A tyrosine sits on one of the target's helices with a tryptophan next to it, offering a partner both a ring to lean on and a hydroxyl to bond with. Around the pair lie leucines, bordered by arginines and a few acidic side chains. The target is an ECF subfamily sigma-24 subunit of RNA polymerase from Catenulispora, possibly just one domain of it, and the binder is a 66-residue miniprotein with two helices.

Target sequence: MAHDTTERLRGFEEFVATRSQSLMRTAFLLVGTREGAEDLVQSALEKTFPRWSRVRRMDTPEAYVRRIVVNNAHAAWRSAKRLPTVELPGGSDSPALAAASVATAAGDHAEDVTLRDSLLRALDELPHGMRTIVVLRYWEELSVQEVAELRRCSAGTVKSQAARGLARLRELMTAEARSER

Starting binder: MSRAEREERRKRRREIEMEMIKAFKKLLKAVERYERGEIDEDELNRAEEDYEAVARRLSEELRAVD

Predicted starting complex, target first:
């Protein structure tokens, strides 16, 4: 009894240690803040633990948990009129301090931060369903069929939303670059 | 794991994530060229396939860092 509980806990802890960063990346691209992403992933893991014996025998336990992360994001969006403002990973709130300490050496670093900011702002402009489809298709590399199953929509809807999402992101990111000139 | 090792892993993770963003931007440039009629649908499909291959490789690298 104590031995079986210890083995189950060890298996789950190993899963968390190896998969949590991937899940965090998915969550962050959906909600745009570290705190929101942490909440989504933590809640998904809490829901997974009681079912871990079943989940660990699945072909892709990470995919099971990712589905919960996506569902939690949509539930949060339905409950709130506004999500937290976009926050950039990697210390976006301190670019001035980092730039001051690195300003003599790292112009390329500032350009990389601007590109990441542009992507996140553009994603935030997409309808939530379209944002989700783009993230799953192009960042999590799920097939059209896998996304359709996850979102409970047709493959045709996934294809059309993905194409429109890419076109809209291109428009948003091109317009932002022009306005900075 | 030491502090230095954790910092190195975080740096590597950020580098890989930035490479993914740059690859995605290349895909968006292909979409723009397609919209302008500079490339056809087959060329756009190949650009999407190229992106997916790069993204898969970078995702595997991220998992190895994690």
């Amino acid at each position: 009894m104590a031995h079986d509980t210890t083995e189950r806990l060890r298996g789950f802890e190993e899963f968390v240690a190896t998969r949590s960063q991937s899940l965090m990346r998915t969550a962050f691209l959906l909600v745009g803040t570290r705190e929101g992403a942490e909440d989504l992933v933590q809640s998904a893991l809490e829901k997974t633990f009681p079912r871990w014996s079943r989940v660990r025998r699945m072909d892709t336990p990470e995919a099971y948990v990712r589905r919960i992360v996506v569902n939690n994001a949509h539930a949060a969006w339905r409950s709130a009129k506004r999500l937290p403002t976009v926050e950039l990973p990697g210390g976006s709130d301190s670019p001035a301090l980092a730039a001051a300490s690195v300003a003599t050496a790292a112009g390329d670093h500032a350009e990389d931060v601007t590109l990441r900011d542009s992507l996140l702002r553009a994603l935030d402009e997409l309808p939530h369903g379209m944002r989700t489809i783009v993230v799953l298709r192009y960042w999590e590399e799920l097939s059209v069929q896998e996304v359709a199953e996850l979102r409970r929509c047709s493959a045709g809807t996934v294809k059309s939303q993905a194409a429109r999402g890419l076109a809209r992101l291109r428009e948003l990111m091109t317009a932002e670059a022009r306005s900075e000139r | 794991m030491s502090r230095a090792e954790r910092e190195e892993r975080r740096k590597r993770r950020r580098e890989i994530e930035m490479e993914m963003i740059k690859a995605f931007k290349k895909l968006l440039k292909a979409v723009e060229r397609y919209e302008r009629g500079e490339i056809d649908e087959d060329e756009l499909n190949r650009a999407e396939e190229d992106y997916e291959a790069v993204a898969r490789r970078l995702s595997e690298e991220l998992r190895a860092v994690d």

Every structure and every effect described here comes from computational prediction, and none has been measured.

The binder's first helix lays I21, F24, L27, L28 and V31 against a hydrophobic surface formed largely by target L115, L119, Y138, W139, L166 and L169. Its second helix meets target R137, Y138 and E141, then runs on toward target R25. Mutations are always in the binder, and each trial is compared with the parent, the best design up to that point.

The first trial changes L to F at position 27, E to D at position 52 and L to I at position 62. Under this variant, predicted interaction with the target is strongly disfavoured. In the parent, L27 rests against target Y138 and L166, E52 forms a salt bridge with target R137, and L62 lies on target R25. The variant cannot be placed reliably, so there are no new contacts to read. A bulkier ring, a shorter acid and a branch nearer the backbone could each disturb the fit.

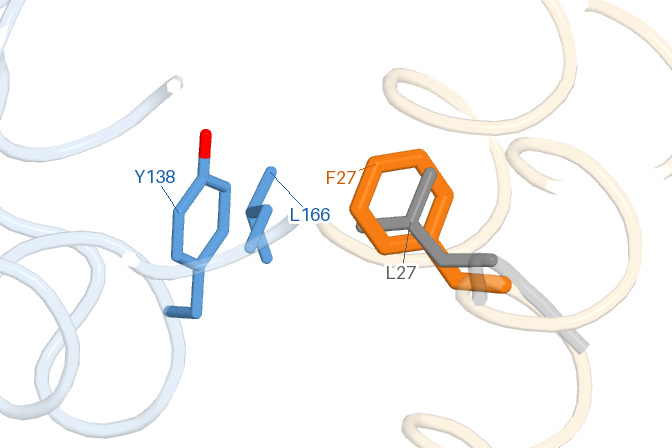
L to F at position 27, with the old side chain in gray, the new one in orange and target Y138 and L166 in blue. Only one of the repeated predictions is pictured each time, with dashes for its possible hydrogen bonds; some don't hold up in repeat predictions, and the text doesn't count them.

Next come R to E at position 13, L to R at position 27 and L to I at position 62. Computed against the parent, the outcome is sharply negative for binding. Binder R13 only grazes target Q21, whereas L27 occupies a greasy spot where a charge would be costly to bury. That makes position 27 a reasonable suspect, but the docking is uncertain, and both this trial and the previous one also alter position 62.

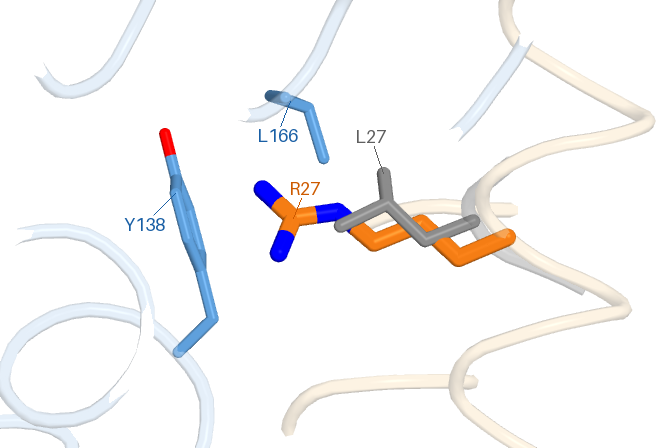
L to R at position 27, beside target Y138 and L166.

Y replacing L at position 28 is worth a look, because on its own it severely impairs predicted binding. The parent's leucine nestles among target L166, L169 and R170. With tyrosine, no dependable arrangement of the complex emerges. I would infer that this niche is closely matched to leucine's size and shape, with little room for a rigid ring and its hydroxyl.

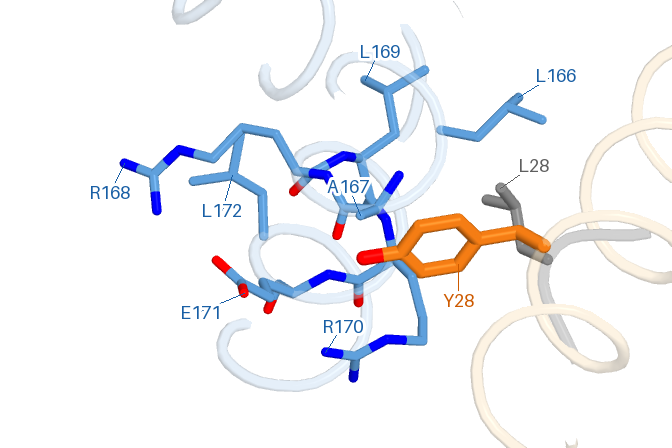
L to Y at position 28, laid onto the parent's pose, near target L166, L169 and R170.

With F to V at position 24 and E to D at position 32, the modelled interaction is greatly weakened. Binder F24 is central, reaching target L119, Y138, W139, L166 and L169, while binder E32 lies along target R170. Both replacements are shorter, and the variant's position on the target becomes unclear. Valine would probably leave a cavity where the ring was, though its effect is not separated from the aspartate's.

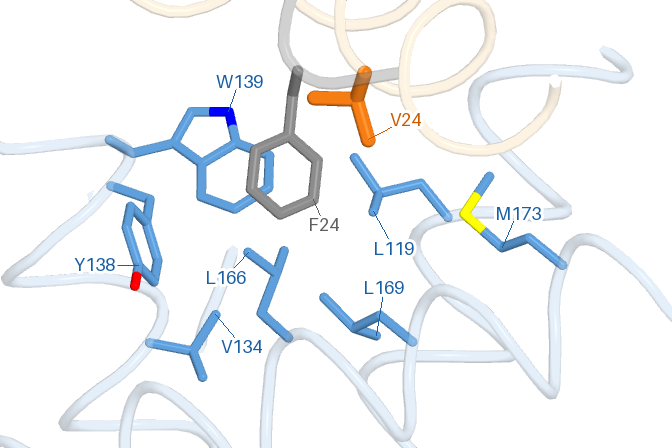
F to V at position 24, among target L119, Y138, W139, L166 and L169.

For R to D at position 14, the predicted binding call is a gain. Neither side chain holds a consistent contact with the target, so the contacts do not explain it. One possibility is that an acid eases repulsion in this arginine-rich stretch of the binder. The D14 design becomes the parent.

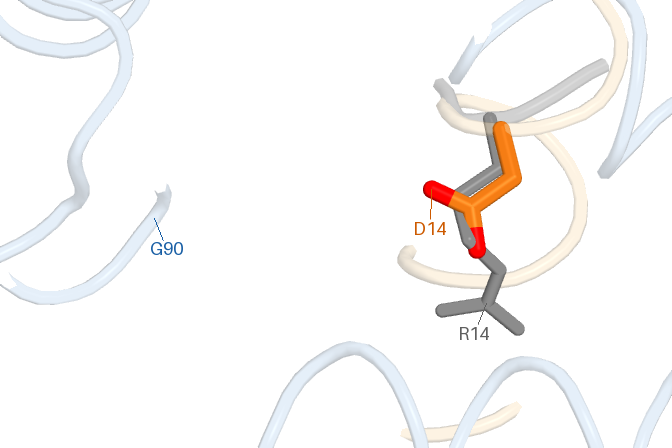
R to D at position 14, shown with target G90.

Under L to I at position 28 and R to S at position 56, the interaction is expected to be heavily disfavoured. The variant finds no convincing seat on the target. Binder R56 bonds to target E141 through its backbone, which serine could do in principle. Isoleucine is as hydrophobic as leucine but branches earlier, so it may fit poorly among target L166, L169 and R170.

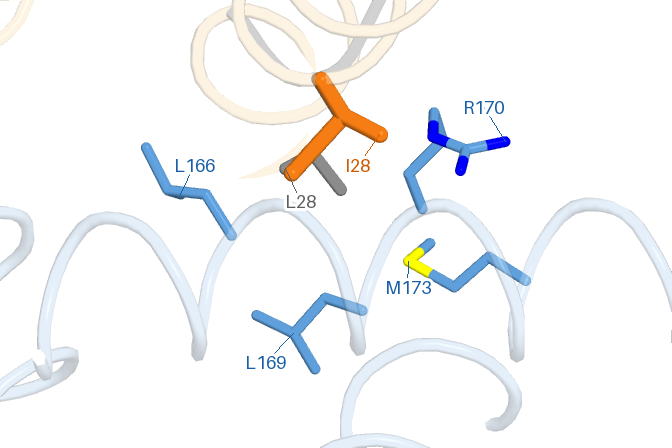
L to I at position 28, near target L166, L169, R170 and M173.

The following trial pairs L to R at position 28 with Y to L at position 51. Relative to the parent, the computed result is strongly negative, with no trustworthy complex to inspect. Binder Y51 both touches target Y138 and hydrogen-bonds to its backbone, and leucine has no hydroxyl to offer. Arginine at 28 would meanwhile bring a positive charge into the leucine niche, next to target R170. Either could be enough.

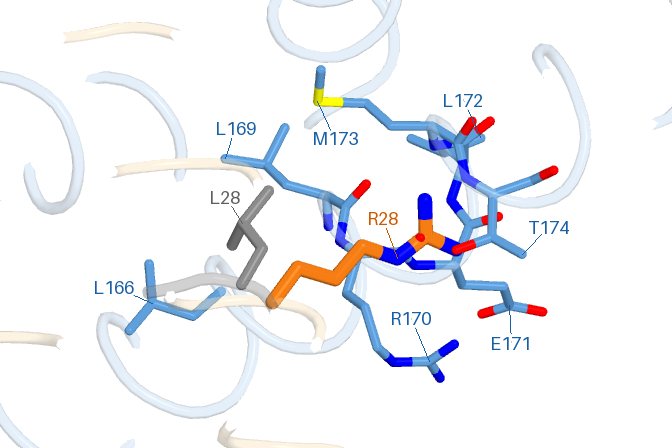
L to R at position 28, laid onto the parent's pose, near target L166, L169 and R170.

M to A at position 18, L to I at position 28 and E to Q at position 48 merit attention, because together they badly impair modelled binding. In the parent, M18 leans on target D112 and E48 only brushes target R137 and Y138. Again the binding mode is unresolved. Isoleucine at 28 has now accompanied a large loss with different companions, which points toward it without isolating it.

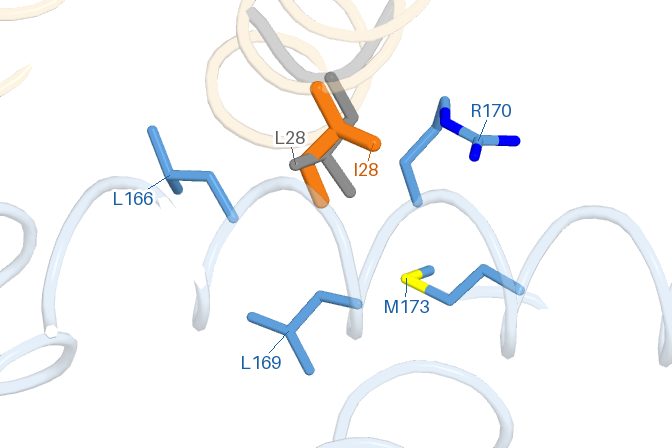
L to I at position 28, laid onto the parent's pose, with target L166, L169, R170 and M173.

In the variant with K to N at position 25, L to F at position 28 and E to D at position 48, the predicted interaction is much weakened. Binder K25 lies against target L115, a contact that short, polar asparagine would struggle to keep. No reliable pose is available to check this. Phenylalanine lacks tyrosine's hydroxyl, so if position 28 is responsible here, shape is the likelier problem.

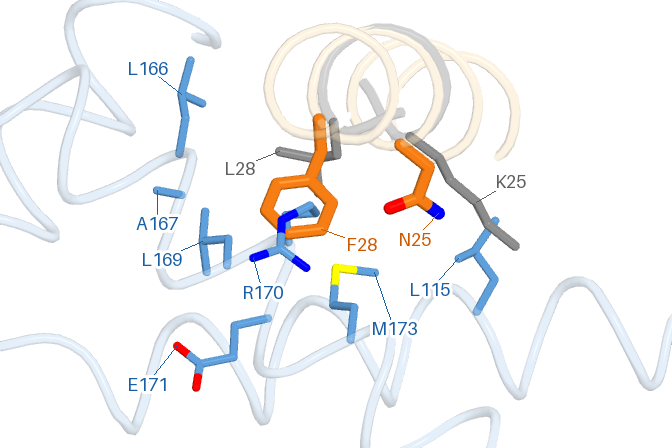
L to F at position 28 and K to N at position 25, laid onto the parent's pose, with target L115, L166, L169 and R170.

For E to D at position 17, R to A at position 56 and L to I at position 62, the computed call is a loss. Position 17 skims target R25 with either acid, and A56 keeps the backbone hydrogen bond to target E141. However, I62 scarcely reaches target R25, where leucine sat against it, and binder D66 loses target Q21. The end of the second helix seems to loosen, although no single mutation can be blamed.

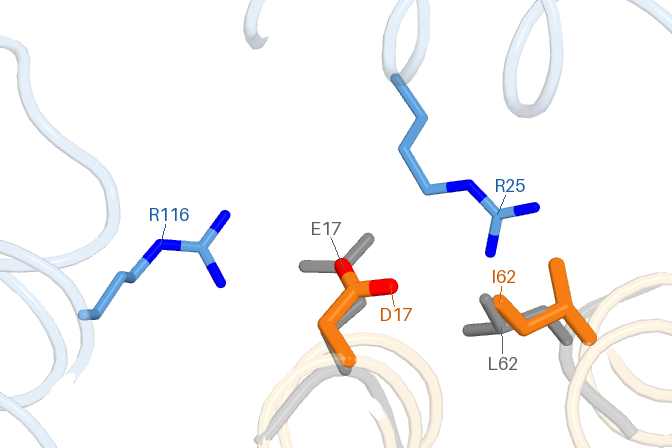
E to D at position 17 and L to I at position 62, with target R25 and R116.

Under E to I at position 17 alone, predicted interaction is strongly disfavoured. The parent's glutamate makes only glancing contact with target R25, yet without it the binder has no well-defined placement. So light a contact does not account for so large a drop. Losing a negative charge near the target's arginines may matter in this particular parent.

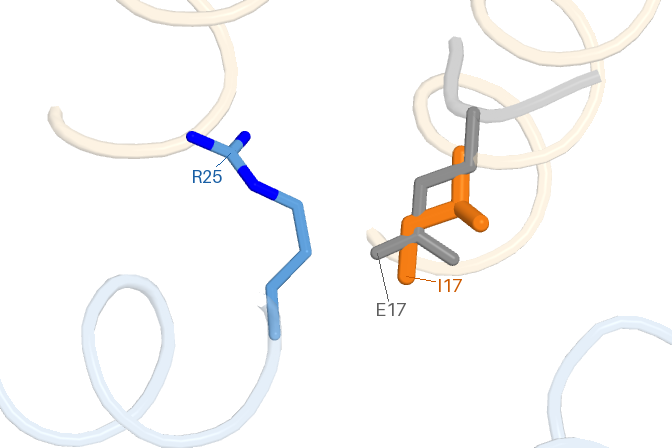
E to I at position 17, near target R25.

Y to H at position 51, computed against the parent, comes out negative for binding. Histidine still touches target Y138 and bonds to its backbone, and binder F24 even picks up target V134. But binder E52 loses its salt bridge to target R137, and binder R56 its backbone bond to target E141. The smaller ring may preserve its own contacts at the price of shifting the second helix.

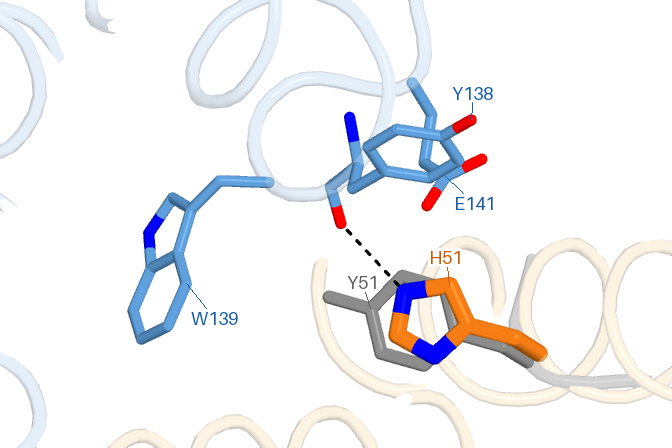
Y to H at position 51, beside target Y138, W139 and E141.

K to Q at position 11 with M to K at position 20 is worth a look, because the pair improves predicted binding. Position 11 has no lasting target contact either way. Binder M20 simply rests on target W139, while K20 keeps that contact and adds a hydrogen bond to the tryptophan's backbone and a salt bridge to target E141. Lysine suits such an edge, with a hydrocarbon stem for the ring and a charged tip for its polar surroundings, so it is the probable contributor. Elsewhere, binder D66 gains a salt bridge to target R25, and binder R56 loses its backbone bond to target E141. Both mutations pass into the new parent.

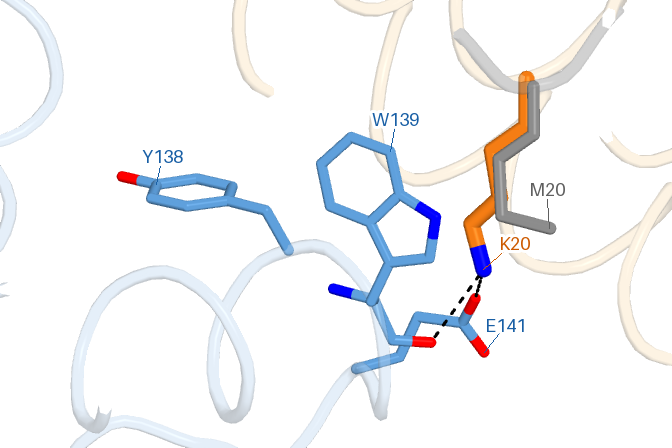
M to K at position 20, with target Y138, W139 and E141.

With Q to K at position 11, R to Q at position 13 and E to I at position 17, the modelled interaction is strengthened. The restored K11 still makes no steady contact. Binder Q13 hydrogen-bonds to target Q21, which the arginine only approached. Binder I17 trades glutamate's contact with target R25 for a largely nonpolar cluster of target S101, V102, A105 and W139. Binder R63 also gains a salt bridge to target E62, while binder F24 lets go of target W139. The same isoleucine did very poorly earlier, so its value apparently depends on Q13, K20 or both. All three mutations are carried forward.

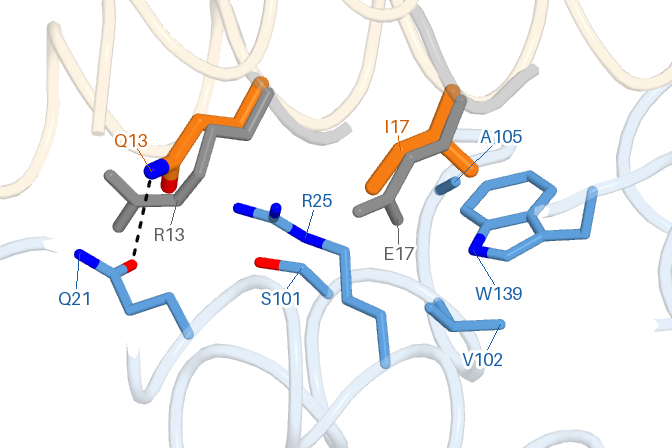
E to I at position 17 and R to Q at position 13, with target Q21, R25, S101, V102, A105 and W139.

For Q to N at position 13 and V to L at position 31, the predicted call is a loss. Asparagine, one carbon shorter, no longer bonds to target Q21. Binder L31 extends valine's contact with target L166 to target A167 and R170, and binder E35 and I17 pick up contacts with target R170 and R25 respectively. Against that, binder I17 loses target S101, binder L27 loses target L166, and binder E48 loses its hydrogen bond to target Y138. The larger side chain may nudge the helix out of register, though the lost bond at 13 could matter as much.

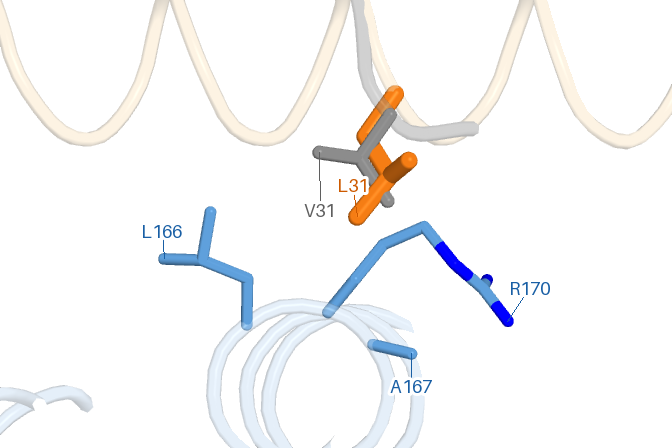
V to L at position 31, near target L166, A167 and R170.

The best design overall is therefore the parent of that trial, which differs from the start by Q13, D14, I17 and K20.

Final binder: MSRAEREERRKRQDEIIMEKIKAFKKLLKAVERYERGEIDEDELNRAEEDYEAVARRLSEELRAVD

Its predicted binding is far better than the starting design's, and its interface is modelled with confidence. In this complex, binder D14 hydrogen-bonds to target S101 and touches target A105, and binder R10 bonds to target T104.

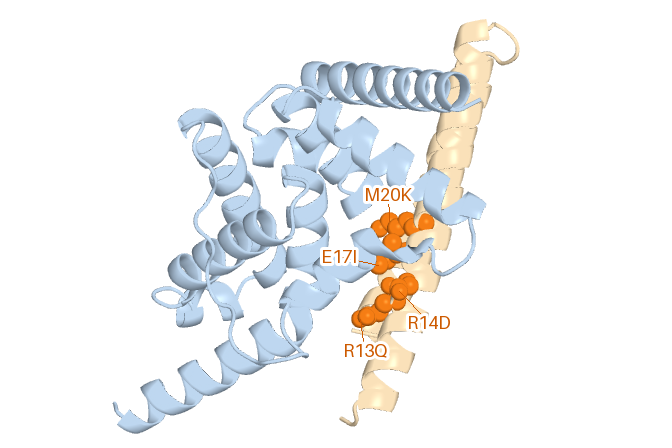
The final complex, with the target in pale blue, the binder in pale orange and the side chains that differ from the start as orange spheres.

The predictions favor a binder that keeps its hydrophobic core: I21 against target L115 and L119, a large ring at 24, leucines at 27 and 28, and a compact valine at 31. Leucine at 28 is the best supported, since every variant that replaces it fares much worse, although only tyrosine is tried alone. On the second helix they favor tyrosine at 51 against target Y138, and more tentatively glutamate at 52 for target R137 and leucine at 62 for target R25.

The predicted gains lie at the edge of that core: lysine at 20 to span target W139 and E141, an acid at 14, glutamine at 13 to reach target Q21, and isoleucine at 17 when Q13 and K20 accompany it. The changes to avoid are new bulk or charge among the core leucines, shrinking the rings at 24 and 51, and shortening polar side chains that only just reach their partners.